The target is a MarR family winged helix-turn-helix transcriptional regulator from an Omnitrophica bacterium.

Target sequence: MRNAEVNMATIDAITKEISIMVPKIARHAHAGTFSKINITPAQILMLIFIKNHGQCKLKTLAKERKISPPTATGLIDRLVKGSYVKRGSDPEDRRVVMVSLTKKGENVVGRHLGAIQDLWKGVLIKLSQKEQEQYLHILRKIVAILSSEDMSYGGRRPT

Starting minibinder sequence: DEEEDEEDEEELELIEEFLNSPDGNTAWQAYHIGTSLNTALDIMKEKDKKGDKKAEKREKELQKIINAFYNLFEEKIDDYLKRKR

Predicted starting complex, target first:
Amino acid sequence: MRNAEVNMATIDAITKEISIMVPKIARHAHAGTFSKINITPAQILMLIFIKNHGQCKLKTLAKERKISPPTATGLIDRLVKGSYVKRGSDPEDRRVVMVSLTKKGENVVGRHLGAIQDLWKGVLIKLSQKEQEQYLHILRKIVAILSSEDMSYGGRRPT
Amino acid sequence: DEEEDEEDEEELELIEEFLNSPDGNTAWQAYHIGTSLNTALDIMKEKDKKGDKKAEKREKELQKIINAFYNLFEEKIDDYLKRKR
Repeated sequence: MRNAEVNMATIDAITKEISIMVPKIARHAHAGTFSKINITPAQILMLIFIKNHGQCKLKTLAKERKISPPTATGLIDRLVKGSYVKRGSDPEDRRVVMVSLTKKGENVVGRHLGAIQDLWKGVLIKLSQKEQEQYLHILRKIVAILSSEDMSYGGRRPT
Repeated sequence: DEEEDEEDEEELELIEEFLNSPDGNTAWQAYHIGTSLNTALDIMKEKDKKGDKKAEKREKELQKIINAFYNLFEEKIDDYLKRKR
């Protein structure tokens, strides 16, 4: 039962170390990413969202991203102008705006996420197989905890 | 020499400035967590069989978590940009 005695003080120390280490990892992984591809964070996140959902309704994008429809339309307009996204309509209701990635949009998202995957592959290959399995195991546990919901994350106070 | 390119470069400079400051640490953490989970989602989709409803539910739940972290990242950037203008 030693873990019960290693309580909040130890968790506080680990949290502080993570707060120092995570920015270092993030900066190493992401520094210059947006400037290099000349795409804003809002734009790349919209592309990733569309990639993950496939062809979808613009209203669905706005709702799931928790942004206003005018904001979503503005982002989509810029992405269409850049040829990353294409617009269409629902054959059964021409007022419904559908969006999907172009080949260019797929390529830029793939390169962006691929570079991050390559970083992690480079890190993981330098770890033992046991360490690799532990890393994945911990991540799965974290996802399960976050997915159980309740007052788990976001950091915002509702009001 | 286009004016739109100059404006985009200026906005990206402000965003990078924010992200390199201590105020940007939370935003970076959110982005990194979201992106790491997005990598996990890609692996999950590669292993899952299409048409498996249980697998699709897990993928959708993970996507909601990814979106929450990306939304936090965006909110922090938007707050900074509004204050600098």

All structures and binding outcomes here are computed predictions, with no affinity measurements behind them.

What does Asn67→Asp do in the binder's third helix?

Predicted affinity is lower, and the starting design remains the current lead. Asn67 has no steady contact with the target, and the variant cannot be placed reliably, so contacts do not explain the loss.

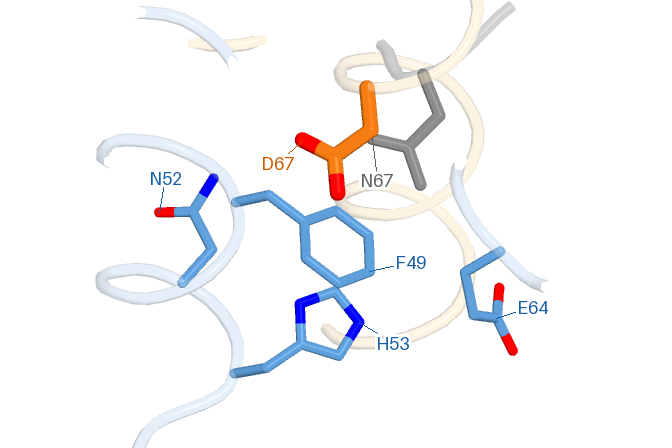
Asn67→Asp overlaid on the earlier pose near target Phe49, Asn52, His53 and Glu64, with the old side chain gray, the new one orange and target residues blue. The close-ups each come from a single predicted structure, whose polar contacts are dashed; only those that persist from model to model count as bonds in the text.

How does Phe73→Tyr, in the same helix, fare?

The modelled interface deteriorates. Phe73 rests against target Phe34, Pro41 and Leu45, whereas the tyrosine variant has no dependable pose. The added hydroxyl may be hard to accommodate on this nonpolar patch.

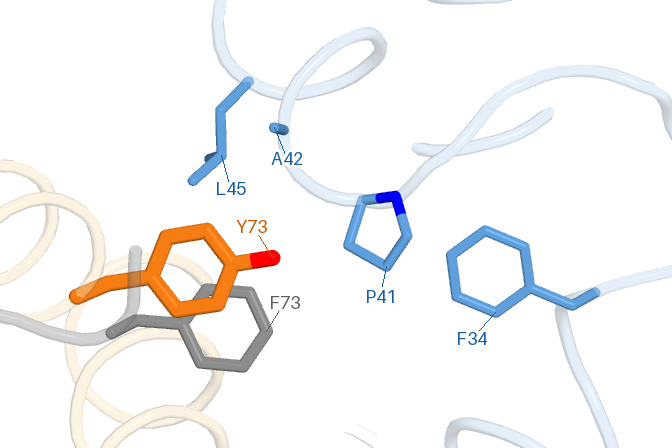
Phe73→Tyr with target Phe34, Pro41, Ala42 and Leu45.

What happens with Leu12→Glu in the first helix?

The variant is less likely to bind, by the model. Leu12 lies against target Phe34, Asn38 and Thr40, and with glutamate the binder's placement becomes uncertain. A charged group is probably a poor substitute for hydrocarbon beside the target's aromatic ring.

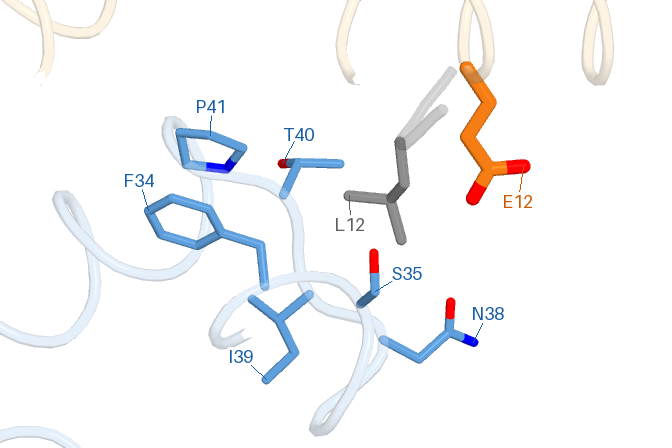
Leu12→Glu overlaid on the earlier pose, with target Phe34, Asn38 and Thr40.

And Leu12→Thr + Asn25→Met?

This pair is predicted to destabilize the complex and yields no trustworthy pose. Threonine is shorter and more polar than Leu12. In the second helix, Asn25 touches target Pro23 and hydrogen-bonds to Arg27, a bond methionine is poorly equipped to replace. Either mutation could be responsible.

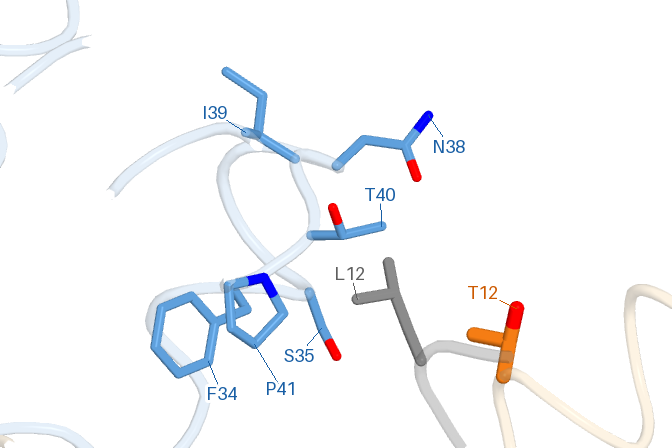
Leu12→Thr overlaid on the earlier pose, with target Phe34, Asn38 and Thr40.

What comes of Gln63→Met in the third helix?

Predicted affinity is higher, and this variant becomes the current lead. Glutamine's hydrogen bond to target Asn52 gives way to methionine packing against both Asn52 and His53, while binder Leu41 also reaches Asn52. Although these target residues are polar, covering them with a flexible nonpolar chain appears worth more than the hydrogen bond.

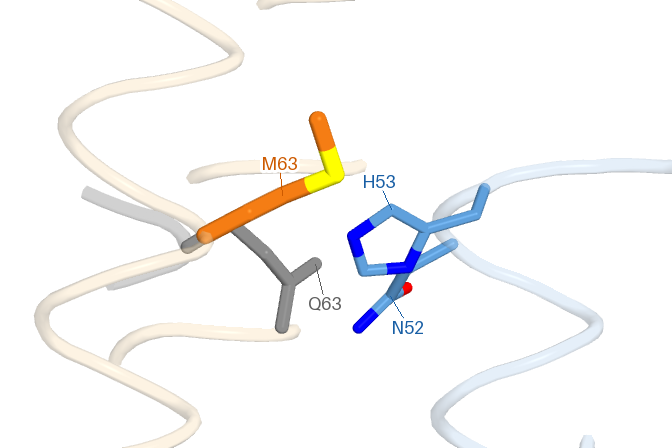
Gln63→Met with target Asn52 and His53.

How does the third helix take Asn67→Ile + Glu74→Tyr?

The modelled interface deteriorates sharply. In the current lead, Asn67 touches target Phe49, while Glu74 lies against target Leu45 and forms a salt bridge with Arg65. Tyrosine cannot supply that charge, but without a reliable pose the loss cannot be traced to either mutation.

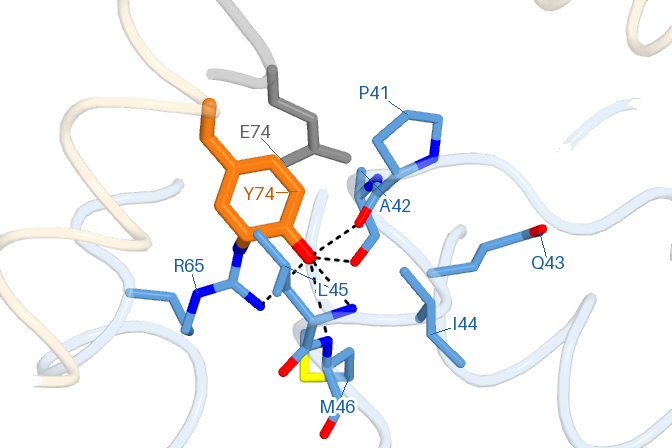
Glu74→Tyr with target Pro41, Ala42, Leu45 and Arg65.

What is the effect of Trp28→Met + Gln29→Arg + Ile77→Leu?

Binding becomes less likely, by the model. In the second helix, Trp28 covers target His30, Ala31 and Phe34, but methionine keeps only His30. Arg29 gives up glutamine's contact with target Pro23 and merely grazes Val22. In the third helix, Leu77 still meets target Pro41.

The binder also shifts, losing Asn25's contacts with target Pro23 and Arg27 and His32's hydrogen bond to target His30. This suggests a looser grip by the second helix, though no single mutation can be blamed.

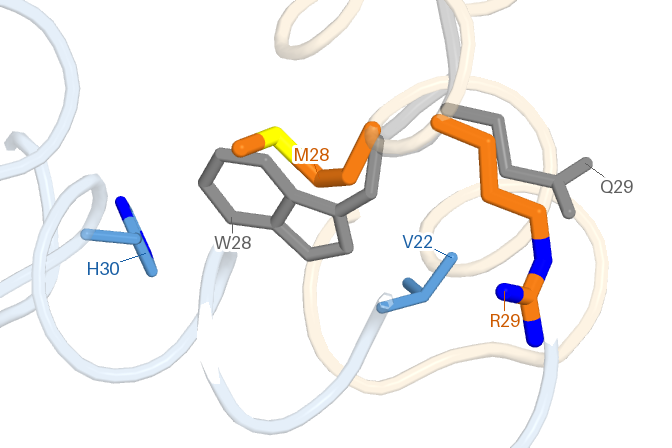
Gln29→Arg + Trp28→Met with target Val22 and His30, the old binder overlaid on the new pose.

Where does Glu4→Leu + Asp8→Glu + Asn25→Asp leave the design?

The combination is predicted to stabilize the complex and takes over as the current lead. In the opening loop, Leu4 meets target Asn38, where glutamate had no steady partner. The longer Glu8, in the first helix, keeps the salt bridge to target Arg78 and adds a hydrogen bond to Gln43. Asp25 stays against target Pro23 and turns the hydrogen bond with Arg27 into a salt bridge.

Binder Glu3, Glu16 and Trp28 gain contacts too, while Leu12 and Phe73 lose some. Acids facing arginines make chemical sense, but the three mutations share the credit.

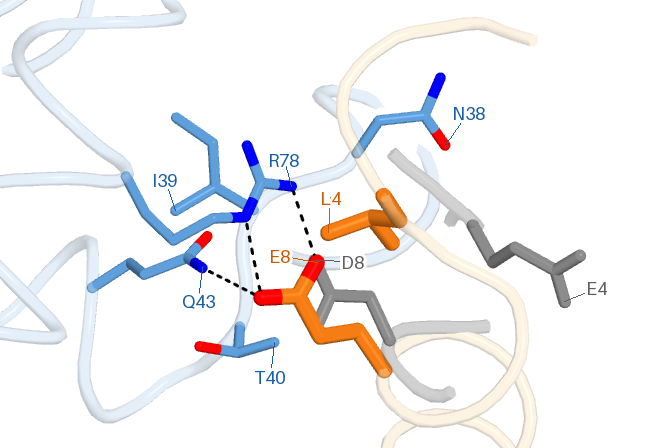
Asp8→Glu + Glu4→Leu with target Asn38, Gln43 and Arg78.

What follows from Asn20→Arg + Glu74→Phe?

Predicted affinity is lower. Position 20, in the first helix, only brushes the target with either residue. Phe74 reaches target Ala42 but surrenders glutamate's contact with Leu45 and its salt bridge to Arg65. Binder Asn71 now touches Arg65, while Trp28 leaves target Phe34 and His32 loses its bond to target His30. The ring may fit poorly, although it is not tested alone.

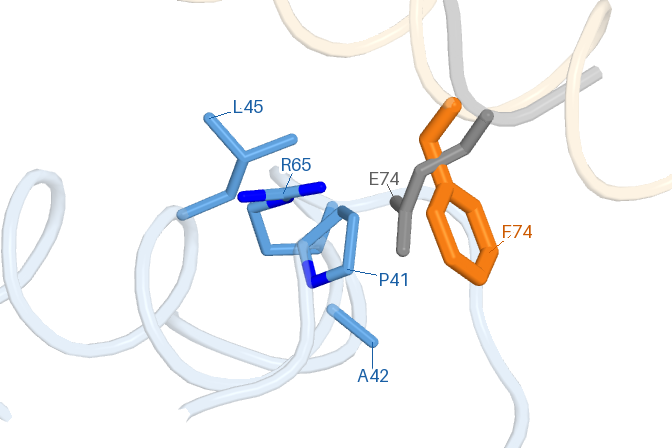
Asn20→Arg's partner mutation, Glu74→Phe, with target Pro41, Ala42, Leu45 and Arg65.

What about Asp1→Ser + Trp28→Ile?

The modelled interface improves, making this the current lead. At the binder's tip, Ser1 just skims target Arg78 and Lys81, where aspartate had no lasting contact. Ile28 keeps tryptophan's contacts with target Ala26, Arg27 and His30 but lets go of Phe34. Meanwhile binder Glu16 settles against target Gly32 and hydrogen-bonds to the backbone of Gly32 and Phe34. The smaller isoleucine may let that loop come closer, though serine could also contribute.

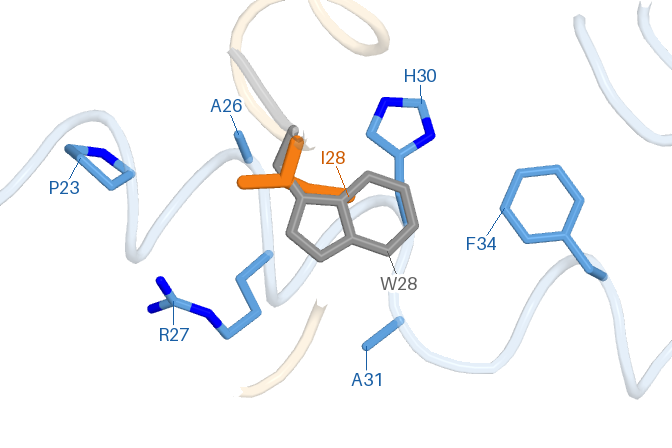
Trp28→Ile with target Ala26, Arg27, His30 and Phe34.

How does Asn20→Lys + Glu74→Leu compare?

It is more likely to bind, by the model, and is kept as the current lead. Lys20 remains peripheral. Leu74 trades the salt bridge with target Arg65 for packing across Pro41, Ala42 and Leu45. Binder His32 gains target Trp120, although Thr35 and Asn38 lose target Leu113 and Tyr70 loses target Ile48. Leucine plausibly fits this nonpolar patch better than the aromatic rings tried, but each came with another mutation.

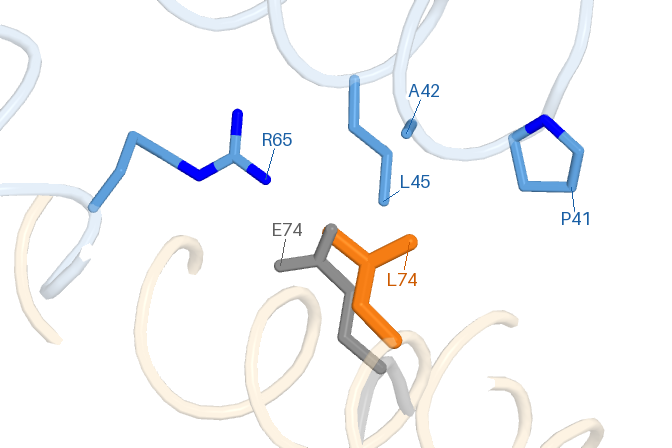
Glu74→Leu with target Pro41, Ala42, Leu45 and Arg65.

What does Gln29→Tyr do in the second helix?

It is predicted to destabilize the complex. Glutamine spans target Val22 and Pro23, whereas tyrosine holds only Val22, and binder Thr35 loses target His30. The rigid ring may be unable to follow the surface as glutamine does.

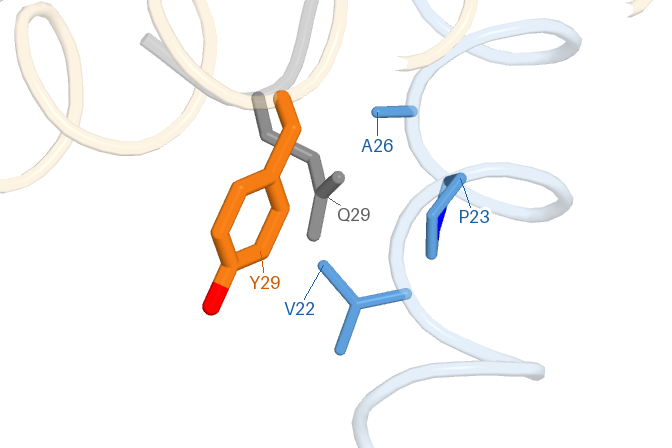
Gln29→Tyr with target Val22, Pro23 and Ala26.

And Gln29→Leu at the same position?

Here too, predicted affinity is lower. Leucine keeps target Val22 but misses Pro23, as arginine and tyrosine did. Glutamine's particular length and shape seem to matter more than added hydrophobicity.

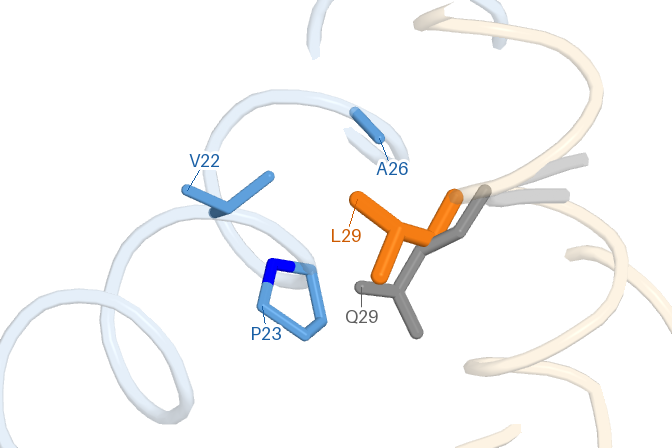
Gln29→Leu with target Val22, Pro23 and Ala26.

What results from Glu3→Asp + Asn71→Asp + Phe73→Tyr?

The variant is far less likely to bind, by the model. In the opening loop, Asp3 loses the backbone hydrogen bond to target Arg78. In the third helix, Asp71 converts a hydrogen bond with target Arg65 into a salt bridge. Tyr73 keeps target Pro41 and Leu45 but leaves Phe34, touching and hydrogen-bonding to His30 instead.

Binder Leu12 also loses Phe34, and Glu16 loses target Gly32. Since Phe73→Tyr was unfavorable alone, it is a reasonable suspect, though it may not account for the whole drop.

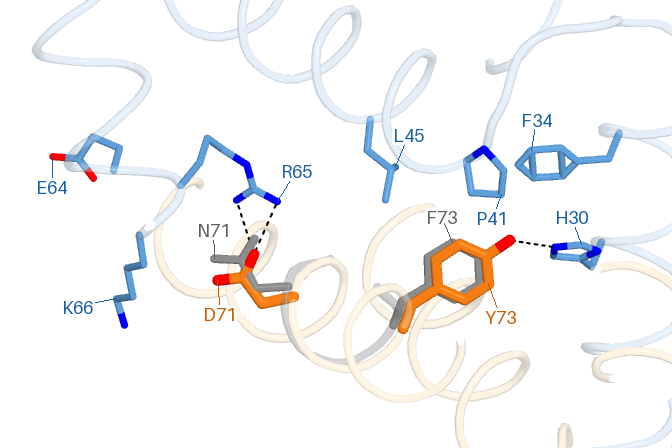
Phe73→Tyr + Asn71→Asp with target His30, Phe34, Pro41, Leu45 and Arg65.

How does Ile28→Tyr play out?

The modelled interface deteriorates. Tyrosine retains target Arg27 and His30 but not Ala26. Binder Glu16 loses its packing against target Gly32 and Phe34, along with its bond to the Phe34 backbone. Those contacts with Gly32 and the Phe34 backbone appeared when isoleucine replaced tryptophan, suggesting that a large ring here interferes with them.

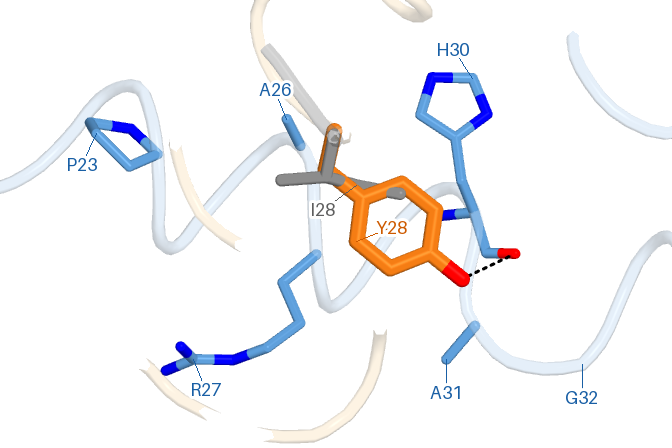
Ile28→Tyr with target Ala26, Arg27, His30 and Gly32.

What does Ser21→Gln do in the loop between the first two helices?

Predicted affinity is essentially unchanged, and the current lead keeps its serine. Both residues only graze target Arg27, so the longer side chain seems to have little to engage.

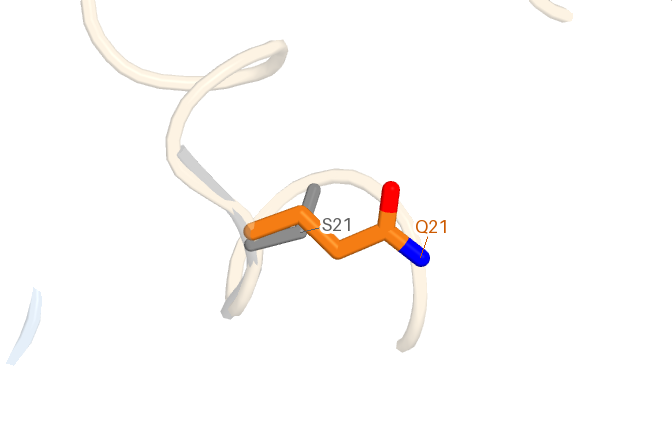
Ser21→Gln, with no target residue near enough to be drawn.

What happens with Glu16→Gln + Asn38→Leu + Leu74→Asp?

The trio is predicted to destabilize the complex. Gln16 keeps a hydrogen bond to target Ser35 but loses glutamate's packing and backbone bonds around Gly32 to Ser35. In the second helix, Leu38 forfeits the hydrogen bond to target Asn52. Asp74 keeps target Leu45 and restores the Arg65 salt bridge, but abandons Pro41 and Ala42.

Binder Leu41, Lys45 and Met63 also lose contacts around target Asn52 and His53, and binder Lys47 approaches the like-charged target Arg140. A few new contacts apparently cannot compensate, and the mutations' separate effects remain unresolved.

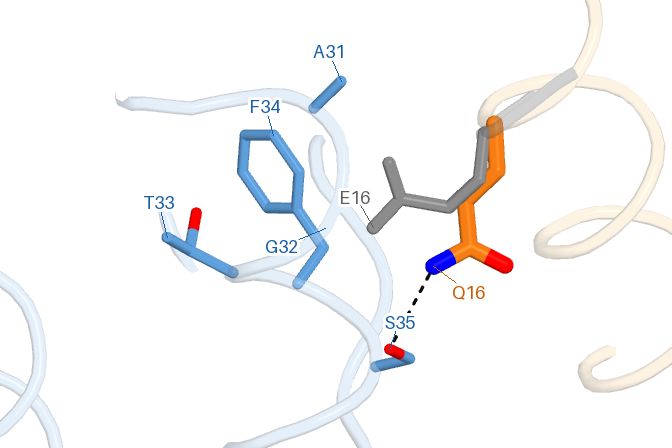
Glu16→Gln with target Gly32, Thr33, Phe34 and Ser35.

Which design comes out best overall?

The best carries Asp1→Ser + Glu4→Leu + Asp8→Glu + Asn20→Lys + Asn25→Asp + Trp28→Ile + Gln63→Met + Glu74→Leu. Its predicted affinity is far higher than the starting design's, and its interface is modelled with confidence.

Final sequence: SEELDEEEEEELELIEEFLKSPDGDTAIQAYHIGTSLNTALDIMKEKDKKGDKKAEKREKELMKIINAFYNLFLEKIDDYLKRKR

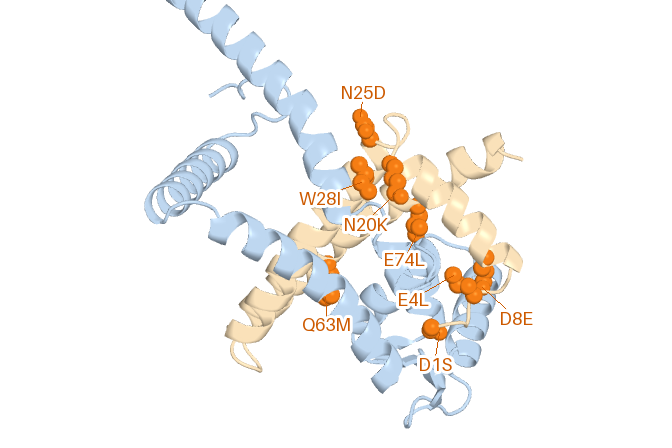
The whole final complex, with the target pale blue, the binder pale orange and side chains that differ from the start as orange spheres.

What does this target want from a binder?

The predictions favor nonpolar coverage of target Phe34, Pro41, Ala42 and Leu45, supplied by binder Leu12, Ile15, Leu19, Tyr31, Tyr70, Phe73, Leu74 and Ile77. They also favor compact Ile28 against target Ala26, Arg27 and His30, Gln29 across target Val22 and Pro23, and Met63 over target Asn52 and His53.

Around these, the favored design uses acids: Glu8 for target Arg78, Asp25 for Arg27, Asp42 for Lys51, and Glu16 for the backbone near Gly32. Binder Asn38 and Lys45 hydrogen-bond to target Asn52. Several of these choices were tested only in combination, or never varied.

The model disfavors glutamate at binder position 12, aspartate at 67, tyrosine at 28 or 73, and tyrosine or leucine at 29. Aromatic rings at 74 are doubtful, and variants that gain a salt bridge to target Arg65 while losing packing are not expected to bind better.